# Side-chain replacements in a minibinder against holo-[acyl-carrier-protein] synthase

The target is holo-[acyl-carrier-protein] synthase from Pseudomonadota, the enzyme that attaches the phosphopantetheine arm to acyl carrier protein. The site is mostly helical, with a short stretch of strand, and mixes aromatic and aliphatic side chains with charged ones.

Target sequence: MIIGIGCDIVSVSRIKQAVESYGERFLKRIYTAHELARAPKGEQRYNYLAKRFAAKEALAKAMGTGIGAAIAFADIEVYNHESGAPGLRLLNDLALASDAVLHLSLADDAGMAQAYVIIEKR

Starting binder sequence: SKHMERLLKYAKELYDDQMKLLNKKYKKEIKKGNKKKAEEIKLQMIKFSPFYPELLKLIKSEEGKTLSLDDVFFIVVRFIVHS

Predicted complex (target, then binder):
């Protein structure tokens, strides 16, 4: 049973702007250490970061909590399955049913990053 | 209160840092003759300008009593990303 759906679109250049303005403070507030360790070093770095920002925004929308709610973005981790497909996991005790499954889809094109999140209860 | 004063000071620092970056980028694009990009940066500054008083109103409100410095930072960066 689907209990939530959310999507978000994020400008890659605005992520770069946030990093330029605030550096490590921005990165540590938004991303997990594992996400930062795996971030590309080249031209795809900001696409990578933008997709993960969009994923966390989309999850917040799917939960109905919005921005500034009980979910810290650094407690949400985007990872890749062995297949390469993206996934979401929560690192702390968050207000999500123990039988909930998170589905994530990511895309980027033309300087924009998109994420779609579905919360399924089994 | 001392907590509210800390939040207001921090909000100003975040705003000033962002406006300094945007102004630096604006001047750079003007120097290059990139009028269209310079205008896009100016539009960002125009959007960010009215956000700042609204942030101050939030900090001064009843909700502001429960905000941390980290909450203020998150509100600002989220606006930058989505504005």
């Amino acid at each position: 049973m689907i209990i939530g759906i959310g999507c978000d679109i994020v400008s890659v250049s605005r992520i770069k702007q946030a990093v330029e303005s605030y550096g490590e403070r921005f990165l540590k507030r938004i991303y997990t250490a594992h996400e930062l360790a795996r971030a590309p070093k080249g031209e795809q770095r900001y696409n990578y970061l933008a997709k993960r920002f969009a994923a966390k925004e989309a999850l917040a929308k799917a939960m109905g909590t919005g921005i500034g709610a009980a979910i810290a973005f650094a407690d949400i981790e985007v990872y890749n399955h062995e297949s390469g497909a993206p996934g979401l996991r929560l690192l702390n005790d968050l207000a999500l049913a123990s039988d909930a499954v998170l589905h994530l889809s990511l895309a980027d094109d033309a300087g924009m990053a998109q994420a779609y999140v579905i919360i399924e209860k089994r | 209160s001392k907590h509210m004063e800390r939040l207001l000071k921090y909000a100003k620092e975040l705003y000033d840092d962002q406006m300094k970056l945007l102004n630096k980028k604006y001047k750079k694009e003007i120097k290059k003759g990139n009028k269209k990009k310079a205008e896009e940066i100016k539009l960002q500054m125009i959007k960010f300008s009215p956000f700042y008083p609204e942030l101050l109103k939030l900090i001064k409100s009843e909700e502001g009593k429960t905000l941390s410095l980290d909450d203020v930072f998150f509100i600002v960066v989220r606006f930058i990303v989505h504005s």

The 83-residue binder meets the target mainly through helices 1 and 4, with Q44 reaching in from helix 2. All structures and binding effects described here are computed predictions, not measurements. Each design is compared with the template, the best design up to that point. Replacements are always in the binder.

## 1. L22R and R78M

Binder L22, in helix 1, only grazes target Q17. Binder R78, in helix 4, forms a salt bridge with target E57 and rests against I67.

The design ranks far worse and is discarded. R22 hydrogen-bonds to target Q17, and M78 contacts target F53 instead of E57 and I67. Binder Q18, V77 and V81 each give up a contact, so the cost may be spread across both helices and cannot be assigned to either replacement.

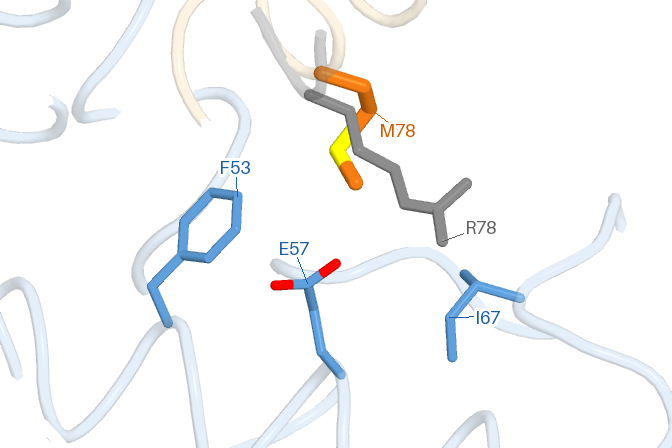
R78M with target F53, E57 and I67; in close-ups the old side chain is gray, the new one orange and the target's residues blue. These views use one predicted model apiece and draw its polar contacts as dashes; the text goes by what most predictions agree on, which may be fewer bonds.

## 2. L22K and I80M

Lysine replaces the peripheral L22, and methionine replaces I80, which lies against target Y22 and makes a backbone hydrogen bond with R14.

A large predicted loss follows. K22 finds no stable partner. M80 touches target A18 and Y22, but the bond to R14 disappears, as does binder L14's hold on Y22. The branched isoleucine may seat this region better than a flexible chain does.

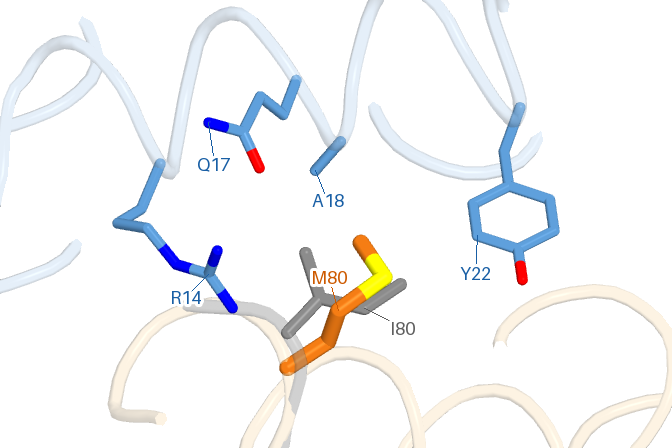
I80M with target R14, Q17, A18 and Y22.

## 3. F73H and V81A

Both positions are in helix 4. Binder F73 sits among target Y22, R25, F26 and R29, while V81 contacts target V10, I15 and F53.

This pair ranks far worse. H73 no longer reaches target R29, and A81 loses I15, although its backbone bonds to that of target S11. Hydrogen bonds to target R14 are also lost. Both new side chains are smaller and less hydrophobic, which probably leaves the nonpolar surface less well covered.

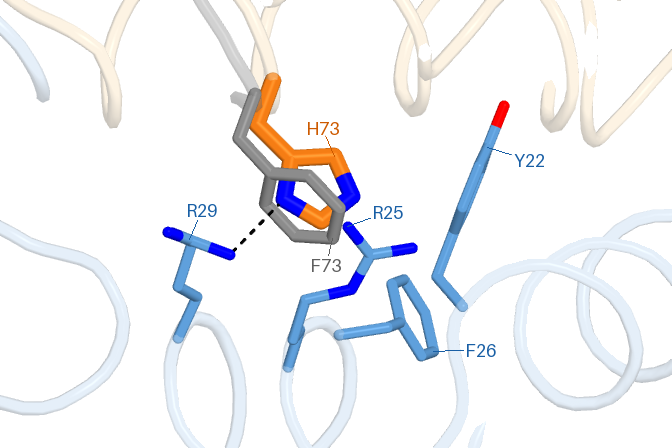
F73H with target Y22, R25, F26 and R29.

## 4. L22Y and S83R

Binder L22, at the fringe of target Q17, becomes tyrosine. The terminal S83, hydrogen-bonded to target R14 through both backbone and side chain, becomes arginine.

The predicted loss is large. Y22 remains marginal, and R83 keeps only the backbone bond. Exchanging a hydroxyl for a positive charge beside target R14 is plausibly unfavorable, though helix 1 also sheds contacts with target Q17 and E20.

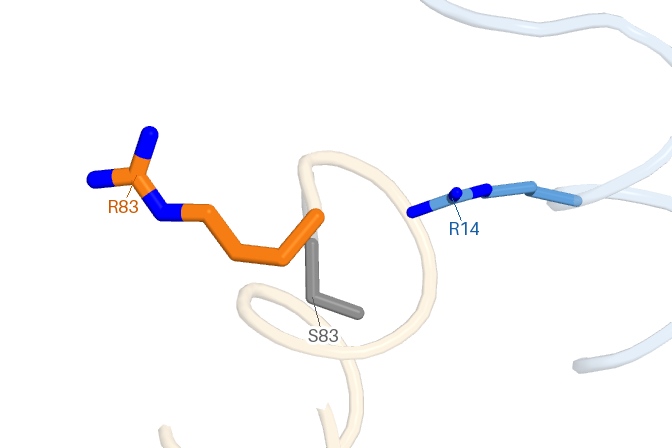
S83R with target R14.

## 5. K25M and H82Y

Binder K25, in helix 1, forms a salt bridge with target E20. Binder H82, at the end of helix 4, hydrogen-bonds to target D8 and lies against D8, F53 and E57.

The design ranks better and becomes the template. M25 trades the salt bridge for contact with target Q17. Y82 retains the histidine's partners and adds target V10, while binder D17 picks up target Y22 and R25. Tyrosine likely suits this spot by combining a hydrogen-bond donor with a larger ring, but the gain belongs to the pair.

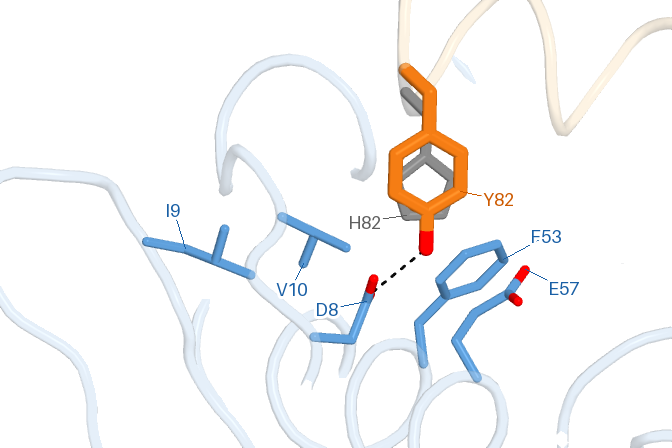
H82Y with target D8, I9, V10, F53 and E57.

## 6. E13Y and V77I

Binder E13, in helix 1, has no consistent contact with the target. In the template, V77 in helix 4 touches target Y22, F26 and F53.

The result is a large predicted loss. Y13 also lacks a partner, I77 loses target F53, and binder L14 and D17 both leave target Y22. The loosening around Y22 may matter, but the contacts do not reveal which replacement causes it.

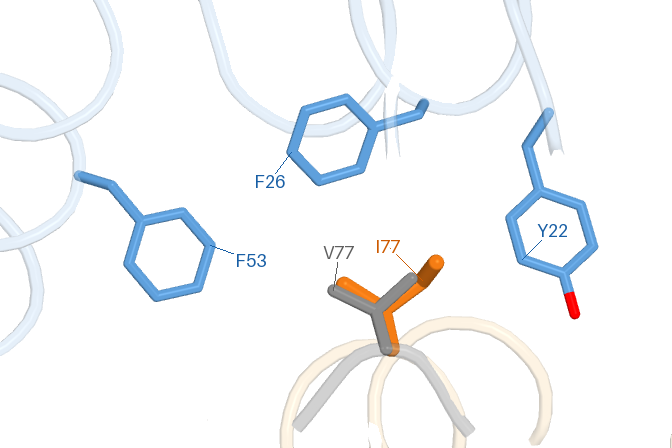
V77I with target Y22, F26 and F53.

## 7. Q18R and Y82H

Binder Q18, in helix 1, hydrogen-bonds to target Q17 and S21. Y82, which bonds to target D8 and covers V10, F53 and E57, reverts to histidine.

The design ranks far worse. R18 keeps target Q17 but loses S21 and brings a positive charge near R14. H82 bonds to target D8 and E57 without reaching V10 or F53. Charge repulsion and reduced nonpolar contact may both contribute.

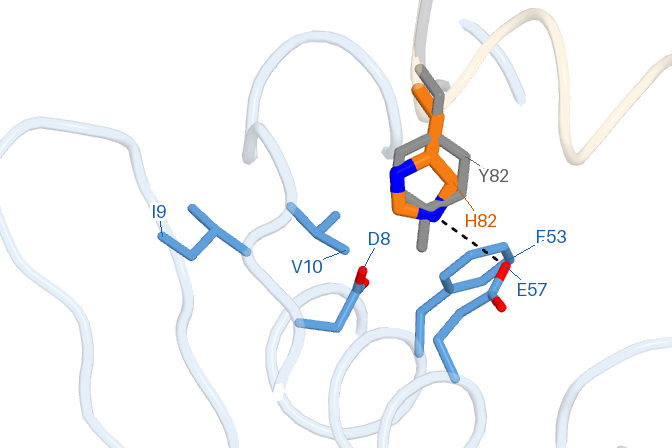
Y82H with target D8, I9, V10, F53 and E57.

## 8. D70E and F73Y

Binder D70, in helix 4, forms a salt bridge with target R29. Nearby, binder F73 contacts target Y22, R25, F26 and R29.

Although both replacements are conservative, the predicted loss is large. E70 merely brushes target R29. Y73 keeps the ring's contacts and adds a hydrogen bond to the backbone of target F26. The longer acid seems poorly placed for the salt bridge, and a hydroxyl in this hydrophobic setting may carry its own cost.

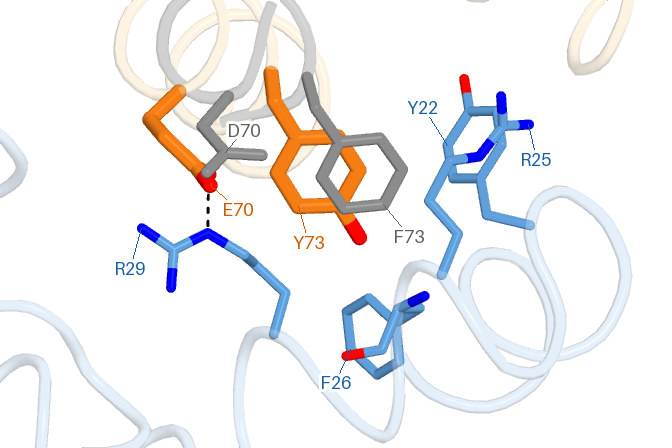
F73Y and D70E with target Y22, R25, F26 and R29.

## 9. Q44R and Y82H

Binder Q44 hydrogen-bonds to target R14 and Q17. It becomes arginine, while Y82, set against target D8, V10, F53 and E57, again becomes histidine.

This combination ranks far worse than the template. R44 keeps the bond to target Q17 but puts like charge beside R14 in place of a hydrogen bond. H82 again misses target V10 and F53, and helix 1 loses contacts with target Y22. As in design 7, repulsion is plausible but cannot be separated from the reversion.

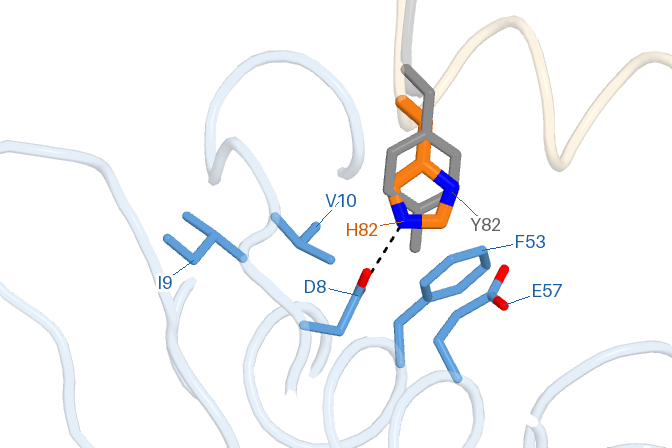
Y82H with target D8, I9, V10, F53 and E57.

## 10. E13D and V77I

Binder E13, which has no regular target partner, is shortened to aspartate. V77, against target Y22, F26 and F53, again becomes isoleucine.

The ranking is essentially unchanged, and the template is retained. D13 stays out of the interface, and I77 preserves the valine's contacts. Isoleucine can therefore be tolerated, which points to E13Y, alone or combined with V77I, as the problem in design 6.

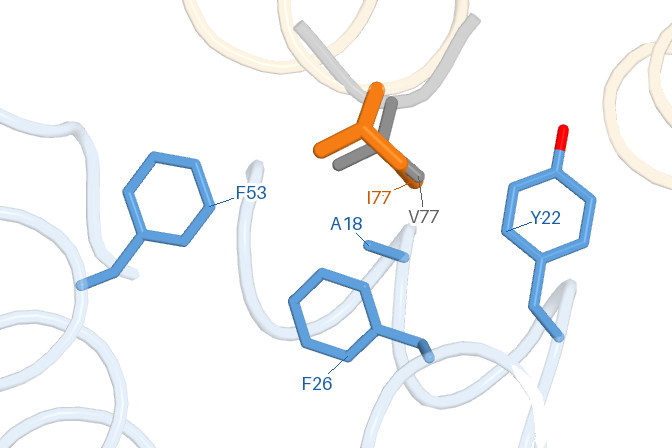
V77I with target A18, Y22, F26 and F53.

## 11. L14F and R78Y

Binder L14, in helix 1, lies against target Y22 and makes a backbone hydrogen bond with it. R78 pairs with target E57.

The design ranks far worse, and the binder shifts on the target. F14 touches target Y22 without the hydrogen bond. Y78 bonds to target E57 and reaches A70, while binder D17 loses target Y22 and R25. The two rigid rings may not fit the original binding geometry.

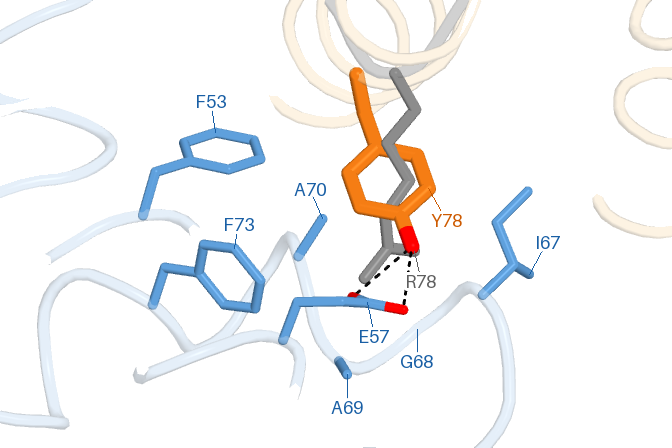
R78Y with target F53, E57, I67, G68, A69, A70 and F73.

## 12. L14N and Y82W

Asparagine replaces L14, the partner of target Y22. Tryptophan replaces Y82, which bonds to target D8 and contacts V10, F53 and E57.

The predicted loss is large, and the binder cannot be placed reliably, so no new contacts can be read. On chemical grounds, asparagine removes nonpolar surface and tryptophan may be too bulky, but neither explanation is established.

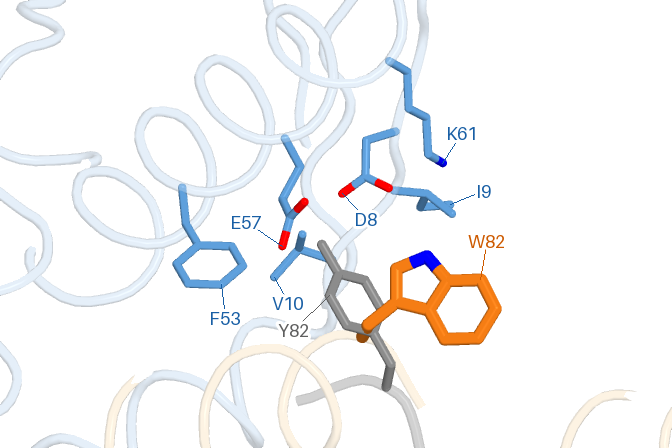
Y82W with target D8, I9, V10, F53, E57 and K61.

## 13. L14F and L22W

Both replacements put aromatic rings on helix 1, where L14 engages target Y22 and L22 only skims target Q17.

The design ranks worse. F14 again lacks the backbone bond to target Y22, binder D17 again loses target Y22 and R25, and W22 remains peripheral. The repeat of this pattern from design 11 suggests that phenylalanine disturbs helix 1's fit, despite new polar contacts elsewhere.

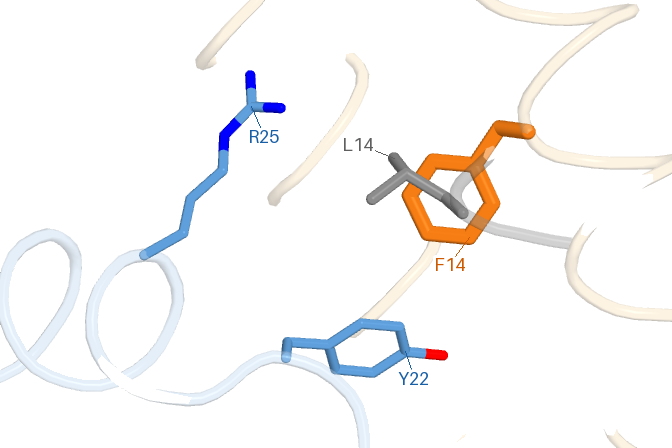
L14F with target Y22 and R25.

## 14. Q18Y and M45L

Binder Q18 hydrogen-bonds to target Q17 and S21, whereas M45, in helix 2, makes no lasting contact with the target.

There is no appreciable predicted gain or loss, so the template stands. Y18 bonds to and lies along target Q17, perhaps offsetting the lost bond to S21, and L45 stays clear of the target. Position 18 apparently has room for a large neutral side chain.

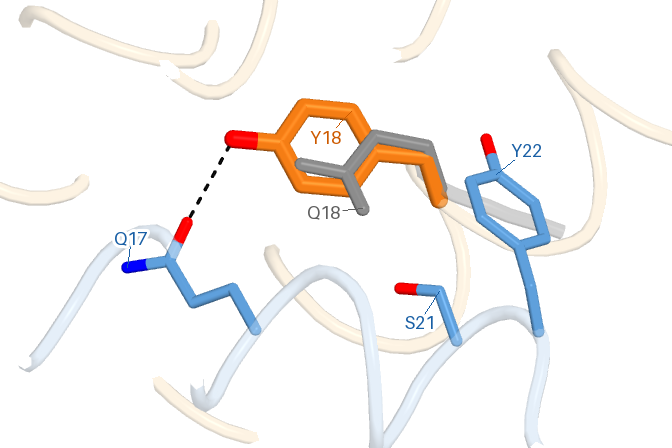
Q18Y with target Q17, S21 and Y22.

## 15. F73H and R78T

Histidine replaces binder F73, which contacts target Y22, R25, F26 and R29. Threonine replaces R78, the salt-bridge partner of target E57.

This design ranks far worse. H73 retains only target F26 and R29, T78 has no dependable contact, and binder V81 loses target V10 and I15. Helix 4 appears less well seated with these smaller polar residues, consistent with the other F73H pairing in design 3.

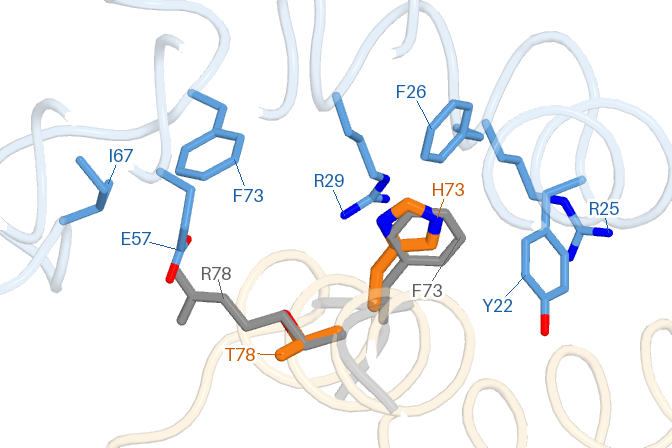
F73H and R78T with target Y22, R25, F26, R29, E57, I67 and F73.

## 16. F74K and V81P

Binder F74, in helix 4, rests on target I30 and F73. Binder V81 contacts target V10, I15 and F53.

A large predicted loss results, along with a change in the binder's position. K74 keeps only target F73, P81 leaves the hydrophobic patch and just grazes target Q17, and several helix 1 contacts with Q17 vanish. Proline probably distorts the end of helix 4, and lysine may be unwelcome near target R29.

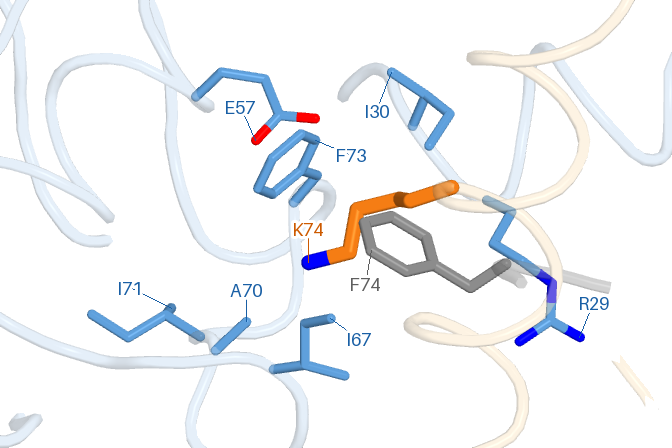
F74K with target R29, I30, E57, I67, A70, I71 and F73.

## 17. F74D and R78M

Binder F74, against target I30 and F73, becomes aspartate. R78, paired with target E57, becomes methionine.

The pair gives a predicted gain and is carried forward as the template. D74 forms a salt bridge with target R29, and M78 lies against target F53 and F73. The positions effectively exchange roles, with 74 supplying the ion pair and 78 the nonpolar contact. Since R78M was also part of the large loss in design 1, its value may depend on the surrounding residues.

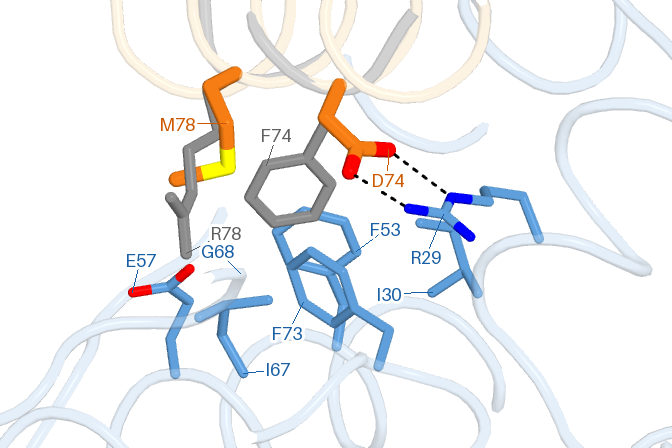
R78M and F74D with target R29, I30, F53, E57, I67, G68 and F73.

## 18. L14M and Y82A

Binder L14, which engages target Y22, becomes methionine. Y82, which bonds to target D8 and covers V10, F53 and E57, is cut back to alanine.

The design ranks worse and is not kept. M14 preserves the leucine's interactions. A82 has no stable contact, binder V77 loses target F53, and V81 loses target V10. Removing the ring is the likelier cause, although it is not tested alone.

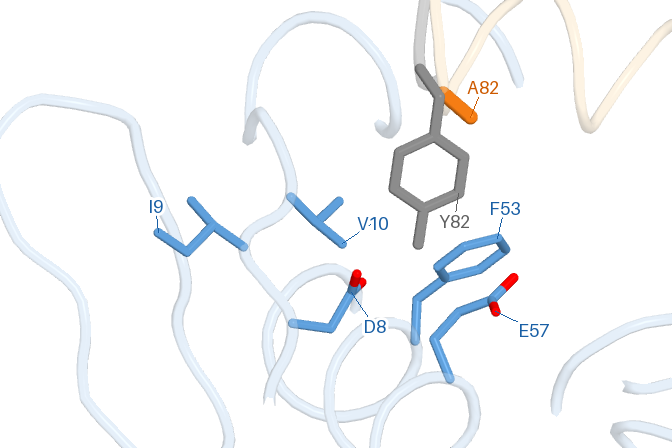
Y82A with target D8, I9, V10, F53 and E57.

## The final design and what the target favors

The best design overall is design 17, carrying K25M, F74D, R78M and H82Y. It ranks far better than the starting binder, and its interface is predicted with confidence.

Final binder sequence: SKHMERLLKYAKELYDDQMKLLNKMYKKEIKKGNKKKAEEIKLQMIKFSPFYPELLKLIKSEEGKTLSLDDVFDIVVMFIVYS

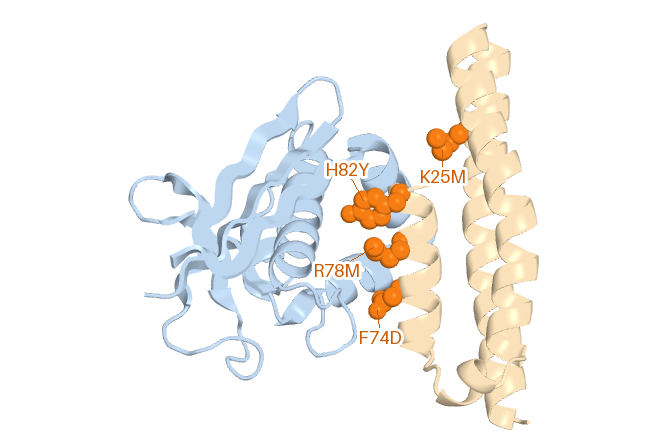
The final complex, with the target pale blue, the binder pale orange and side chains that differ from the start as orange spheres.

The predictions favor a hydrophobic face on binder helix 4. Phenylalanine at 73, valine or isoleucine at 77, methionine at 78, isoleucine at 80 and valine at 81 cover the surface around target V10, I15, Y22, F26, F53 and F73. Aspartates at binder 70 and 74 meet target R29, and tyrosine at 82 bonds to target D8 while covering V10 and F53.

Elsewhere, the favored binder has leucine at 14 against target Y22, glutamine or tyrosine at 18 and methionine at 25 beside target Q17, and neutral polar Q44 and S83 beside target R14. Because replacements come in pairs, these individual preferences remain inferences.

The predictions disfavor arginine near target R14, more polar rings at binder 73, phenylalanine or asparagine at 14, alanine or proline at 81, and exchanging the tyrosine at 82 for histidine, tryptophan or alanine. No design that alters the peripheral binder L22 yields a predicted gain.